# Sequence changes at a nanobody's interface with an Hpt domain

The surface covered by the nanobody was largely helical, with a hydrophobic patch beside a cluster of arginines and a short alanine-rich stretch leading to a tyrosine, a glycine and an aspartate. It belonged to an Hpt domain-containing protein from Gammaproteobacteria.

Target sequence: MDANMMIMSSDSDKPIDISDPFARQLMARYLQRRDADISALRNALKETEFEKIRITGHNMFGSGAAYGLDEISRLGQNIEDAAEEGDSARLTGLISDLEHYLKALKIV

Starting nanobody (VHH) sequence: QVQLVESGGGLVQPGGSLRLSCAASGFTFSLGVSGWYRQAPGKQRELVARFKPGIRTDYADSVKGRFTISGDNAKNTVYLQMNSLKPEDTAVYYCNAHRITDPDTDAVENYWGQGTQVTVSS

All structures and mutational effects described here were inferred by computation, and none was measured. Residues are numbered sequentially along each chain, without an antibody numbering scheme. At each step, a script introduced mutations into the best binder so far, termed the parent sequence.

## 1. I100V

Ile100, in the binder's CDR3, rested against target Tyr67. Against the parent sequence, the I100V variant lost heavily on predicted affinity and was discarded. It could not be placed reliably on the target. Valine is one carbon smaller, so the starting complex may have been sensitive to even a small loss of hydrophobic contact.

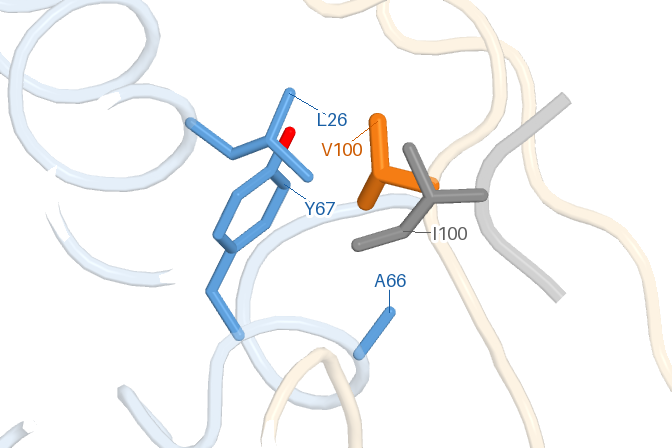
I100V with target Leu26, Ala66 and Tyr67, showing the old side chain in gray, the new one in orange and target residues in blue. The close-ups each come from a single predicted structure, whose polar contacts are dashed; some don't hold up in repeat predictions, and the text doesn't count them.

## 2. L31I and V108D

Binder Leu31 (CDR1) touched target Phe22, and binder Val108 (CDR3) touched target Ala66. Together, L31I and V108D were predicted to hurt binding severely and were dropped. No dependable complex emerged. Placing a carboxylate against alanine is plausibly costly, but the altered branching at position 31 could also have contributed.

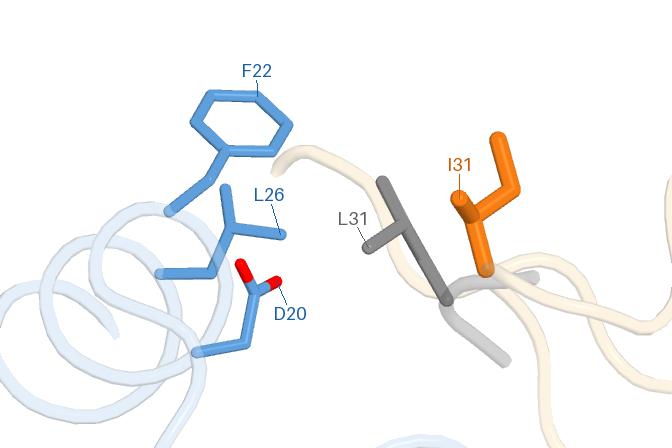
L31I near target Asp20, Phe22 and Leu26, with the variant laid onto the earlier design's pose.

## 3. V33A, K52R and I100T

Binder Val33 (CDR1) and Ile100 contacted target Ala66 and Tyr67, respectively, while binder Lys52 (CDR2) lay against target Gly68 and formed a salt bridge with Asp70. Under V33A, K52R and I100T, predicted affinity fell steeply, and the parent sequence stayed. The binding mode was unresolved. Arginine preserved the charge, whereas alanine and threonine removed hydrophobic surface, a possible cause that was not isolated.

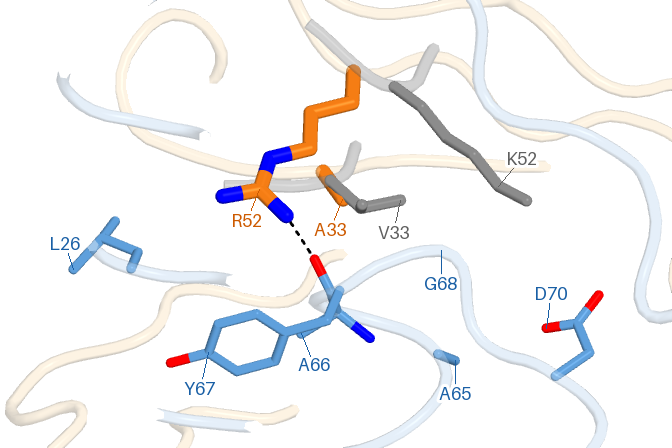
K52R and V33A near target Ala66, Tyr67, Gly68 and Asp70.

## 4. V33Y and T105D

Binder Val33 sat on target Ala66, and binder Thr105 (CDR3) made a backbone hydrogen bond to target Arg33. For V33Y with T105D, the predicted outcome was a large loss of affinity, so neither was kept. The variant's position was uncertain. Aspartate might be expected to suit a nearby arginine, making crowding by tyrosine a plausible but untested explanation.

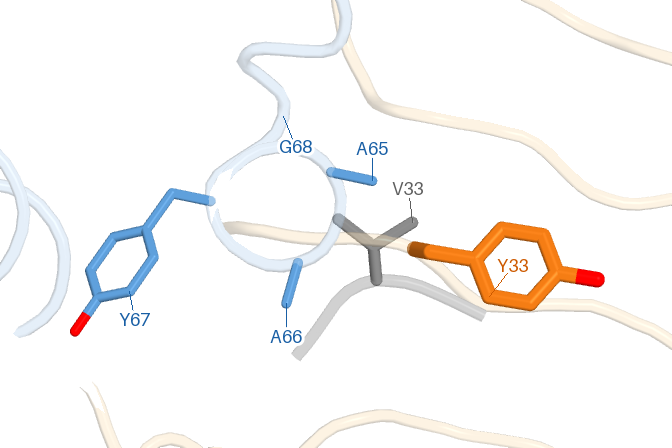
V33Y beside target Ala65, Ala66, Tyr67 and Gly68.

## 5. R56Y

Arg56, in the binder's CDR2, had no persistent contact with the target. With R56Y, the binder was expected to bind far less avidly, and the mutation was rejected. No reliable arrangement was found, and the parent's contacts did not explain this sensitivity.

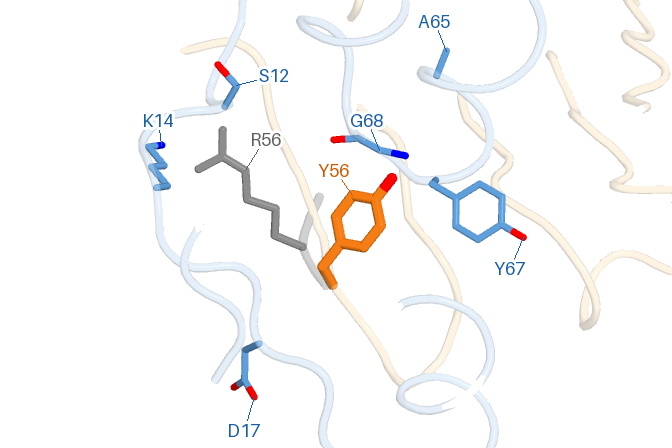
R56Y with target Ser12, Lys14, Asp17 and Tyr67.

## 6. H98Y

Binder His98 (CDR3) lay against target Ala66. With H98Y, predicted binding weakened sharply, leaving the parent sequence in place. The complex became ill-defined. Because alanine projects so little, partners approach its backbone closely, and there may have been no room for tyrosine's longer side chain.

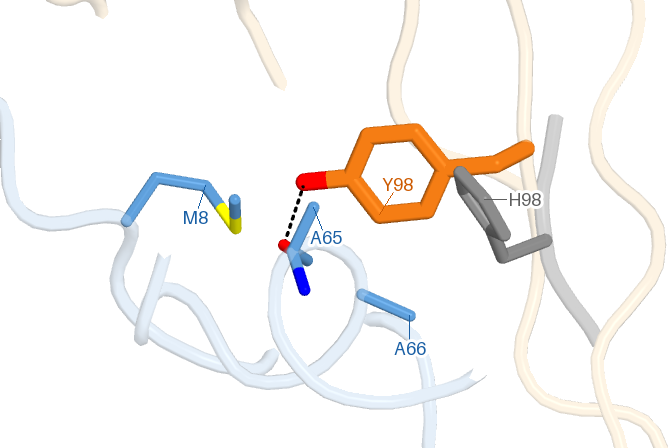
H98Y near target Met8, Ala65 and Ala66.

## 7. R56K

Binder Arg56, which lacked a steady partner, was replaced by lysine. The R56K variant roughly tied with the parent sequence on predicted affinity and was not adopted. Lys56 contacted target Asp17, and their backbones formed a hydrogen bond. The binder also shifted, losing its Lys52 salt bridge to target Asp70 but moving its Asp58 away from that like charge. These changes may have cancelled.

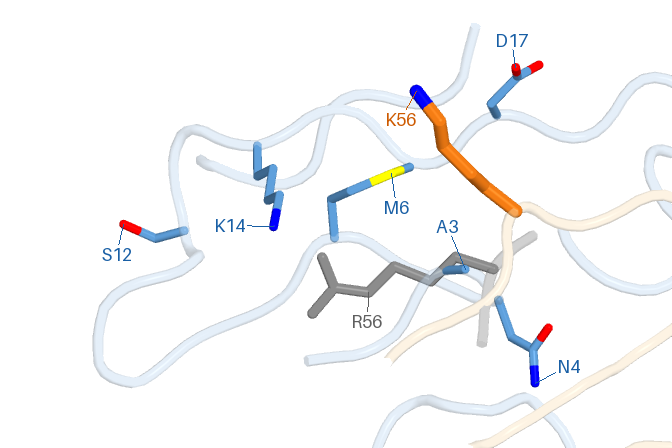
R56K with target Ser12, Lys14 and Asp17.

## 8. V33S and D106Y

Binder Val33 touched target Ala66, while binder Asp106 (CDR3) formed salt bridges with target Arg33 and Arg34. V33S and D106Y together were predicted to hurt binding and were set aside. The variant had no well-defined placement. Tyrosine could not supply the charge that complemented the arginines, and serine offered less nonpolar surface, so either might have been responsible.

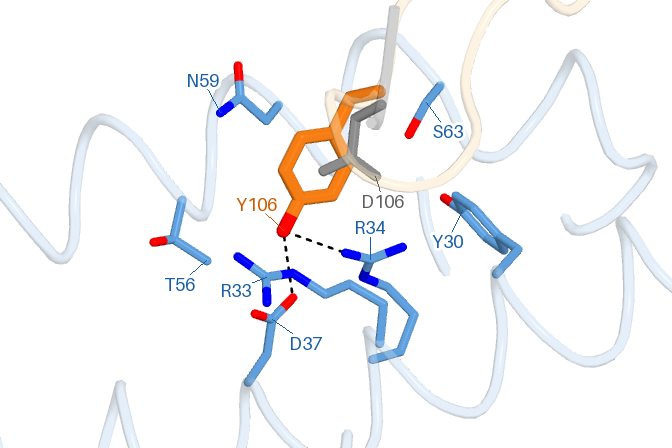
D106Y near target Tyr30, Arg33 and Arg34.

## 9. S30I

Ser30, in the binder's CDR1, made no lasting contact with the target. Under S30I, predicted affinity went up, and this variant became the parent sequence. Ile30 reached target Phe22 and Leu26. Exchanging a small polar side chain for a branched hydrocarbon probably helped by covering more of this hydrophobic patch.

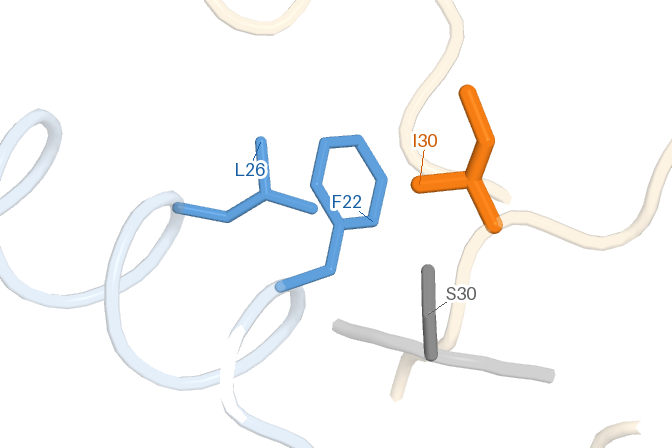
S30I with target Phe22 and Leu26, with the old binder laid onto the new pose.

## 10. I55V, R56I and H98Y

In the new parent sequence, binder Ile55 (CDR2) touched target Gly68, binder Arg56 had no regular partner, and binder His98 touched target Ala66. The predicted outcome of I55V, R56I and H98Y was a large loss of affinity, and the set was discarded. No trustworthy complex formed. H98Y was the leading suspect, having been unfavorable alone in step 6.

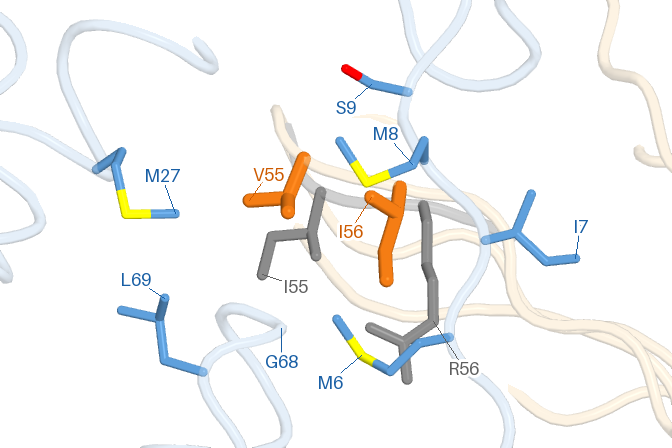
I55V and R56I near target Met8, Met27, Gly68 and Leu69.

## 11. V33M, F51L and H98Y

Binder Val33 shared a backbone hydrogen bond with target Ala66, which binder His98 also touched, while binder Phe51 (CDR2) had no steady target contact. With V33M, F51L and H98Y, the binder was expected to bind much less avidly, and none was retained. Its orientation was uncertain. Tyr98 might again have sufficed for the loss, obscuring the other mutations' effects.

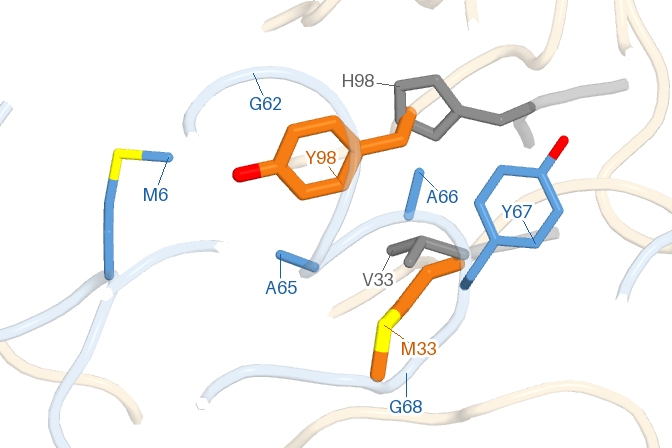
V33M and H98Y near target Ala65, Ala66 and Tyr67.

## 12. V108H

Binder Val108 rested on target Ser63 and Ala66. With V108H, predicted binding weakened greatly, so valine remained. The variant could not be positioned with certainty. Together with the aspartate variant in step 2, this suggested a preference for a compact, nonpolar side chain against these small residues.

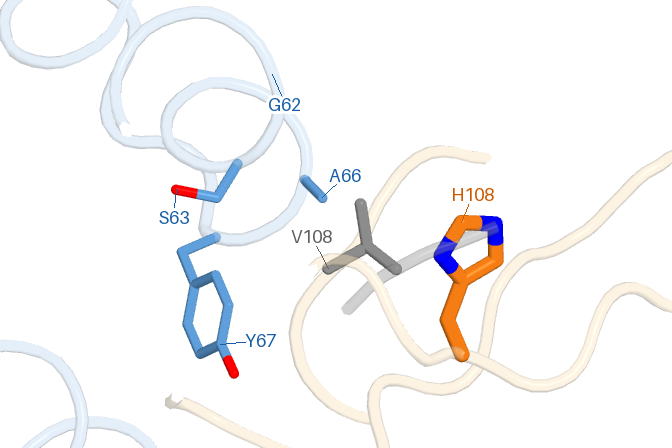
V108H beside target Gly62, Ser63, Ala66 and Tyr67.

## 13. I55V and I100V

Binder Ile55 and Ile100 contacted target Gly68 and Tyr67, respectively. Against the parent sequence, the variant carrying I55V and I100V lost substantially on predicted affinity and was rejected. No clear binding mode emerged. The result echoed step 1, so shortening position 100 could have accounted for it, although I55V was not tested alone.

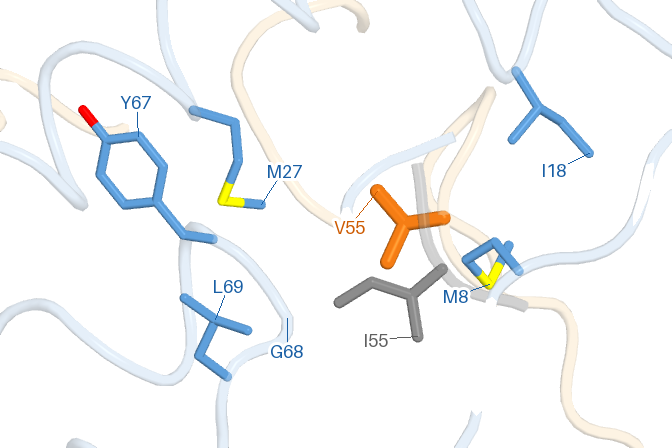
I55V near target Ile18, Met27 and Gly68, with the variant laid onto the earlier design's pose.

## 14. I55V, R56I and R99I

Binder Ile55 touched target Gly68, whereas binder Arg56 and Arg99 (CDR3) had no consistent target contacts. I55V, R56I and R99I together were predicted to help binding greatly, and all entered the parent sequence.

The binder shifted, bringing Val55 against target Ile18, Met27 and Gly68, and Ile56 against Gly68, while Ile99 found no steady partner. Binder Leu31, Lys52 and His98 gained contacts with target Phe22, Tyr67 and Ala65, respectively. The binder lost Ile30's contact with Phe22, Val33's hydrogen bond with Ala66 and Lys52's salt bridge with Asp70.

Improved hydrophobic packing may have outweighed these losses. Step 10 had shared both CDR2 mutations, so keeping His98, introducing Ile99, or both made the difference between the two variants.

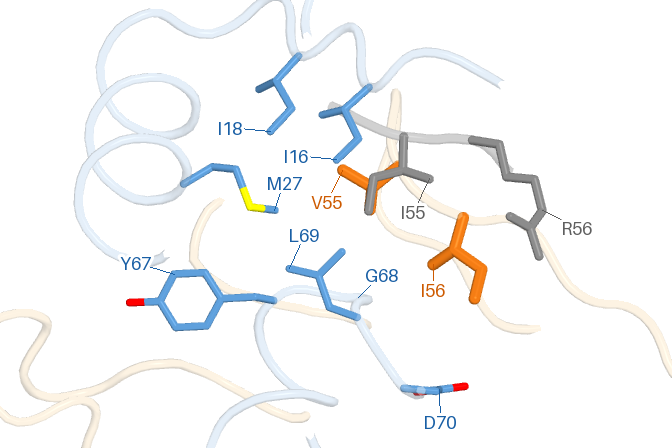
I55V and R56I with target Ile18, Met27, Tyr67 and Gly68.

## 15. I100V

Binder Ile100 now touched both Ala66 and Tyr67 of the target. Under I100V, predicted affinity held about steady, and the parent sequence was retained. Val100 kept only the Tyr67 contact, but binder Asp106 also came against that ring. The contrast with steps 1 and 13 suggested that the rearranged interface depended less on isoleucine's extra carbon.

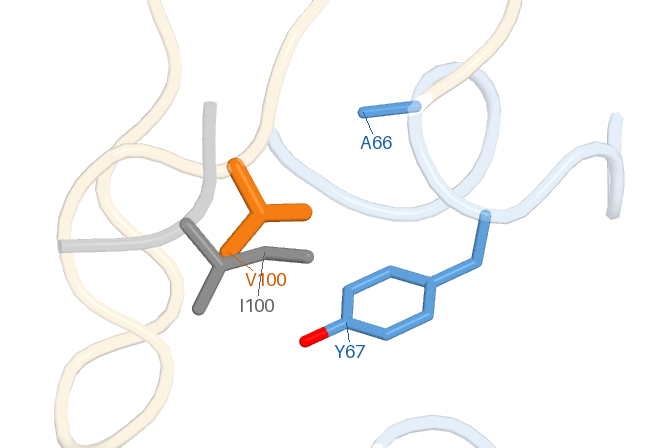
I100V beside target Ala66 and Tyr67.

## 16. P103F

Binder Pro103 (CDR3) lay on target Leu26 and made a backbone hydrogen bond to target Arg33. For P103F, the predicted outcome was essentially no change in affinity, and it was not carried forward. Phe103 preserved both interactions and reached target Phe22, while binder Asp106 met target Tyr67. The site apparently had room for a larger hydrophobe, though added contact brought no evident benefit.

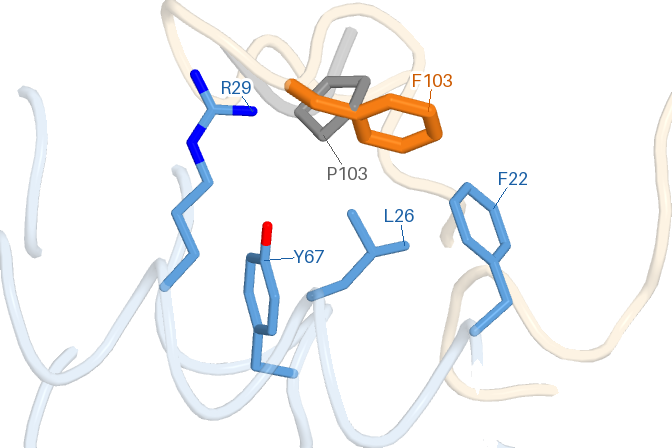
P103F with target Phe22, Leu26, Arg29 and Tyr67.

## 17. I30Y, I56Q and H98I

Binder Ile30 only grazed target Asp20 and Ala23, binder Ile56 touched target Gly68, and binder His98 contacted target Ala65 and Ala66. With I30Y, I56Q and H98I, the binder was expected to bind far less avidly, so the parent sequence stood.

Binder Tyr30 and Phe29 both reached target Phe22 and Leu26, Gln56 hydrogen-bonded to target Lys14, and Ile98 kept histidine's contacts. Binder Val33 regained its hydrogen bond with Ala66. However, binder Leu31, Lys52 and Val55 separated from target Phe22, Tyr67 and Ile18, respectively. These contacts, acquired in step 14, may have mattered more than their replacements, but no single mutation could be blamed.

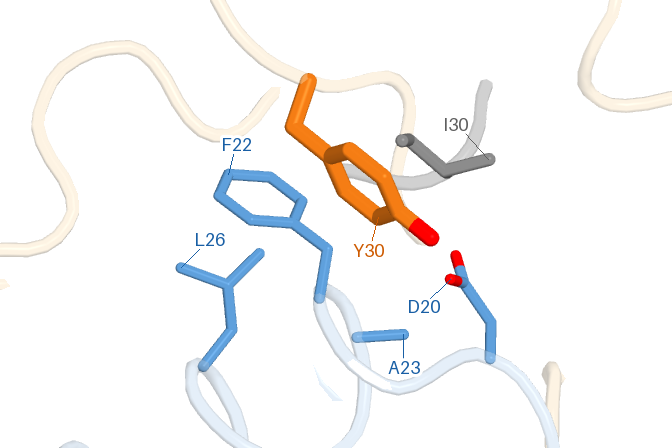
I30Y near target Asp20, Phe22, Ala23 and Leu26, with the old binder laid onto the new pose.

## 18. I100P and P103L

Binder Ile100 touched target Ala66 and Tyr67, while binder Pro103 contacted target Leu26 and hydrogen-bonded through its backbone to Arg33. With I100P and P103L, predicted binding improved, and both joined the parent sequence.

Each new residue kept its predecessor's contacts, with Pro100 adding target Leu26, and Leu103 adding target Phe22 and Gln25. Binder Ile30 settled against target Asp20, and binder Leu31 against target Ala23 and Leu26. Binder Val55, Ile56 and Asp106 lost contact with target Met27, Gly68 and Tyr30, respectively. Moving the proline may have shaped CDR3 to enclose Leu26 more fully, although neither mutation was tested separately.

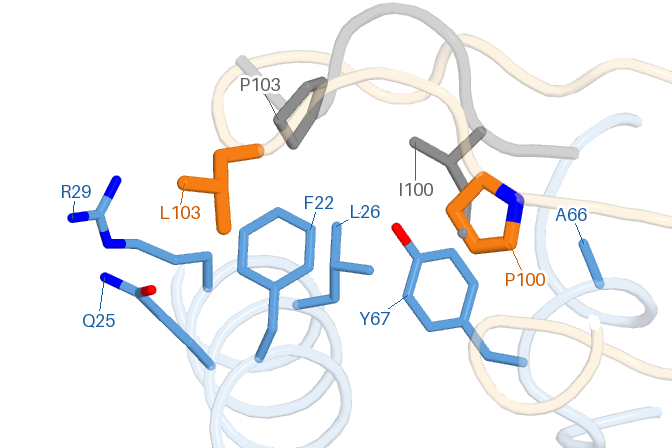
P103L and I100P with target Phe22, Gln25, Leu26, Ala66 and Tyr67.

## 19. V33I

Binder Val33 rested against target Ala66. The V33I variant approximately tied with the parent sequence on predicted affinity and was not taken up. Ile33 kept that contact and added a backbone hydrogen bond to Ala66. Binder Ile56 regained target Gly68, while binder His98 lost target Ala65, suggesting an even exchange.

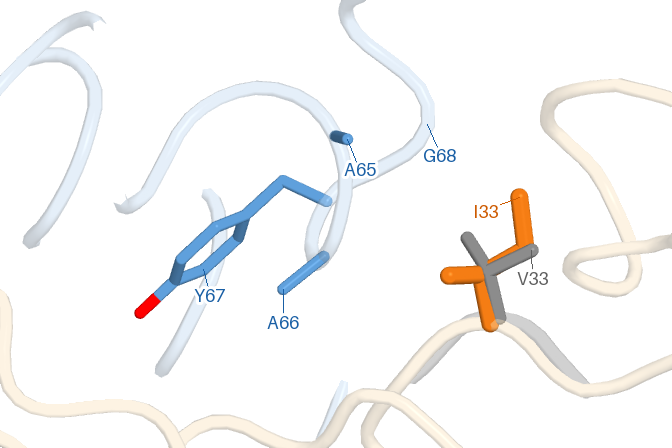
V33I beside target Ala65, Ala66, Tyr67 and Gly68.

## The resulting design and the target's preferences

The best design came from step 18 and carried S30I, I55V, R56I, R99I, I100P and P103L. Its interface was modelled with confidence, and its predicted binding far exceeded that of the starting nanobody.

Final sequence: QVQLVESGGGLVQPGGSLRLSCAASGFTFILGVSGWYRQAPGKQRELVARFKPGVITDYADSVKGRFTISGDNAKNTVYLQMNSLKPEDTAVYYCNAHIPTDLDTDAVENYWGQGTQVTVSS

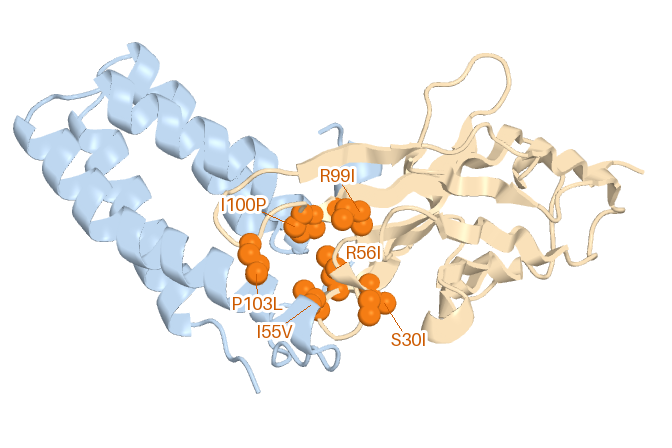
The whole final complex, with the target in pale blue, the binder in pale orange and side chains differing from the start as orange spheres.

The predictions favored hydrophobic coverage of target Phe22, Ala23 and Leu26, shared among binder Leu31, Pro100 and Leu103, with Ile30 at the edge against Asp20. Around target Ala66, they favored moderately sized side chains: valine or isoleucine at binder position 33, histidine at 98 and valine at 108.

The target's arginines were matched by acidic binder residues, Asp104 with Arg29 and Asp106 with Arg33 and Arg34, supported by backbone hydrogen bonds from positions 103 and 105 to Arg33. In CDR2, Arg50 paired with target Asp70, Lys52 lay against Tyr67, and Gly54 hydrogen-bonded to the Asp17 backbone. Nonpolar Val55 covered target Ile18 and Gly68, and Ile56 met Ser10, while binder Leu47, Asp58 and Ala60 contacted target Met8.

The clearest mutations to avoid were tyrosine at binder position 56 or 98 and histidine at 108. Charge at 108 and loss of the acid at 106 were also suspect, although tested only in combination. Overall, the predictions favored a close nonpolar fit flanked by complementary charges, and they gave no automatic reward for additional contacts.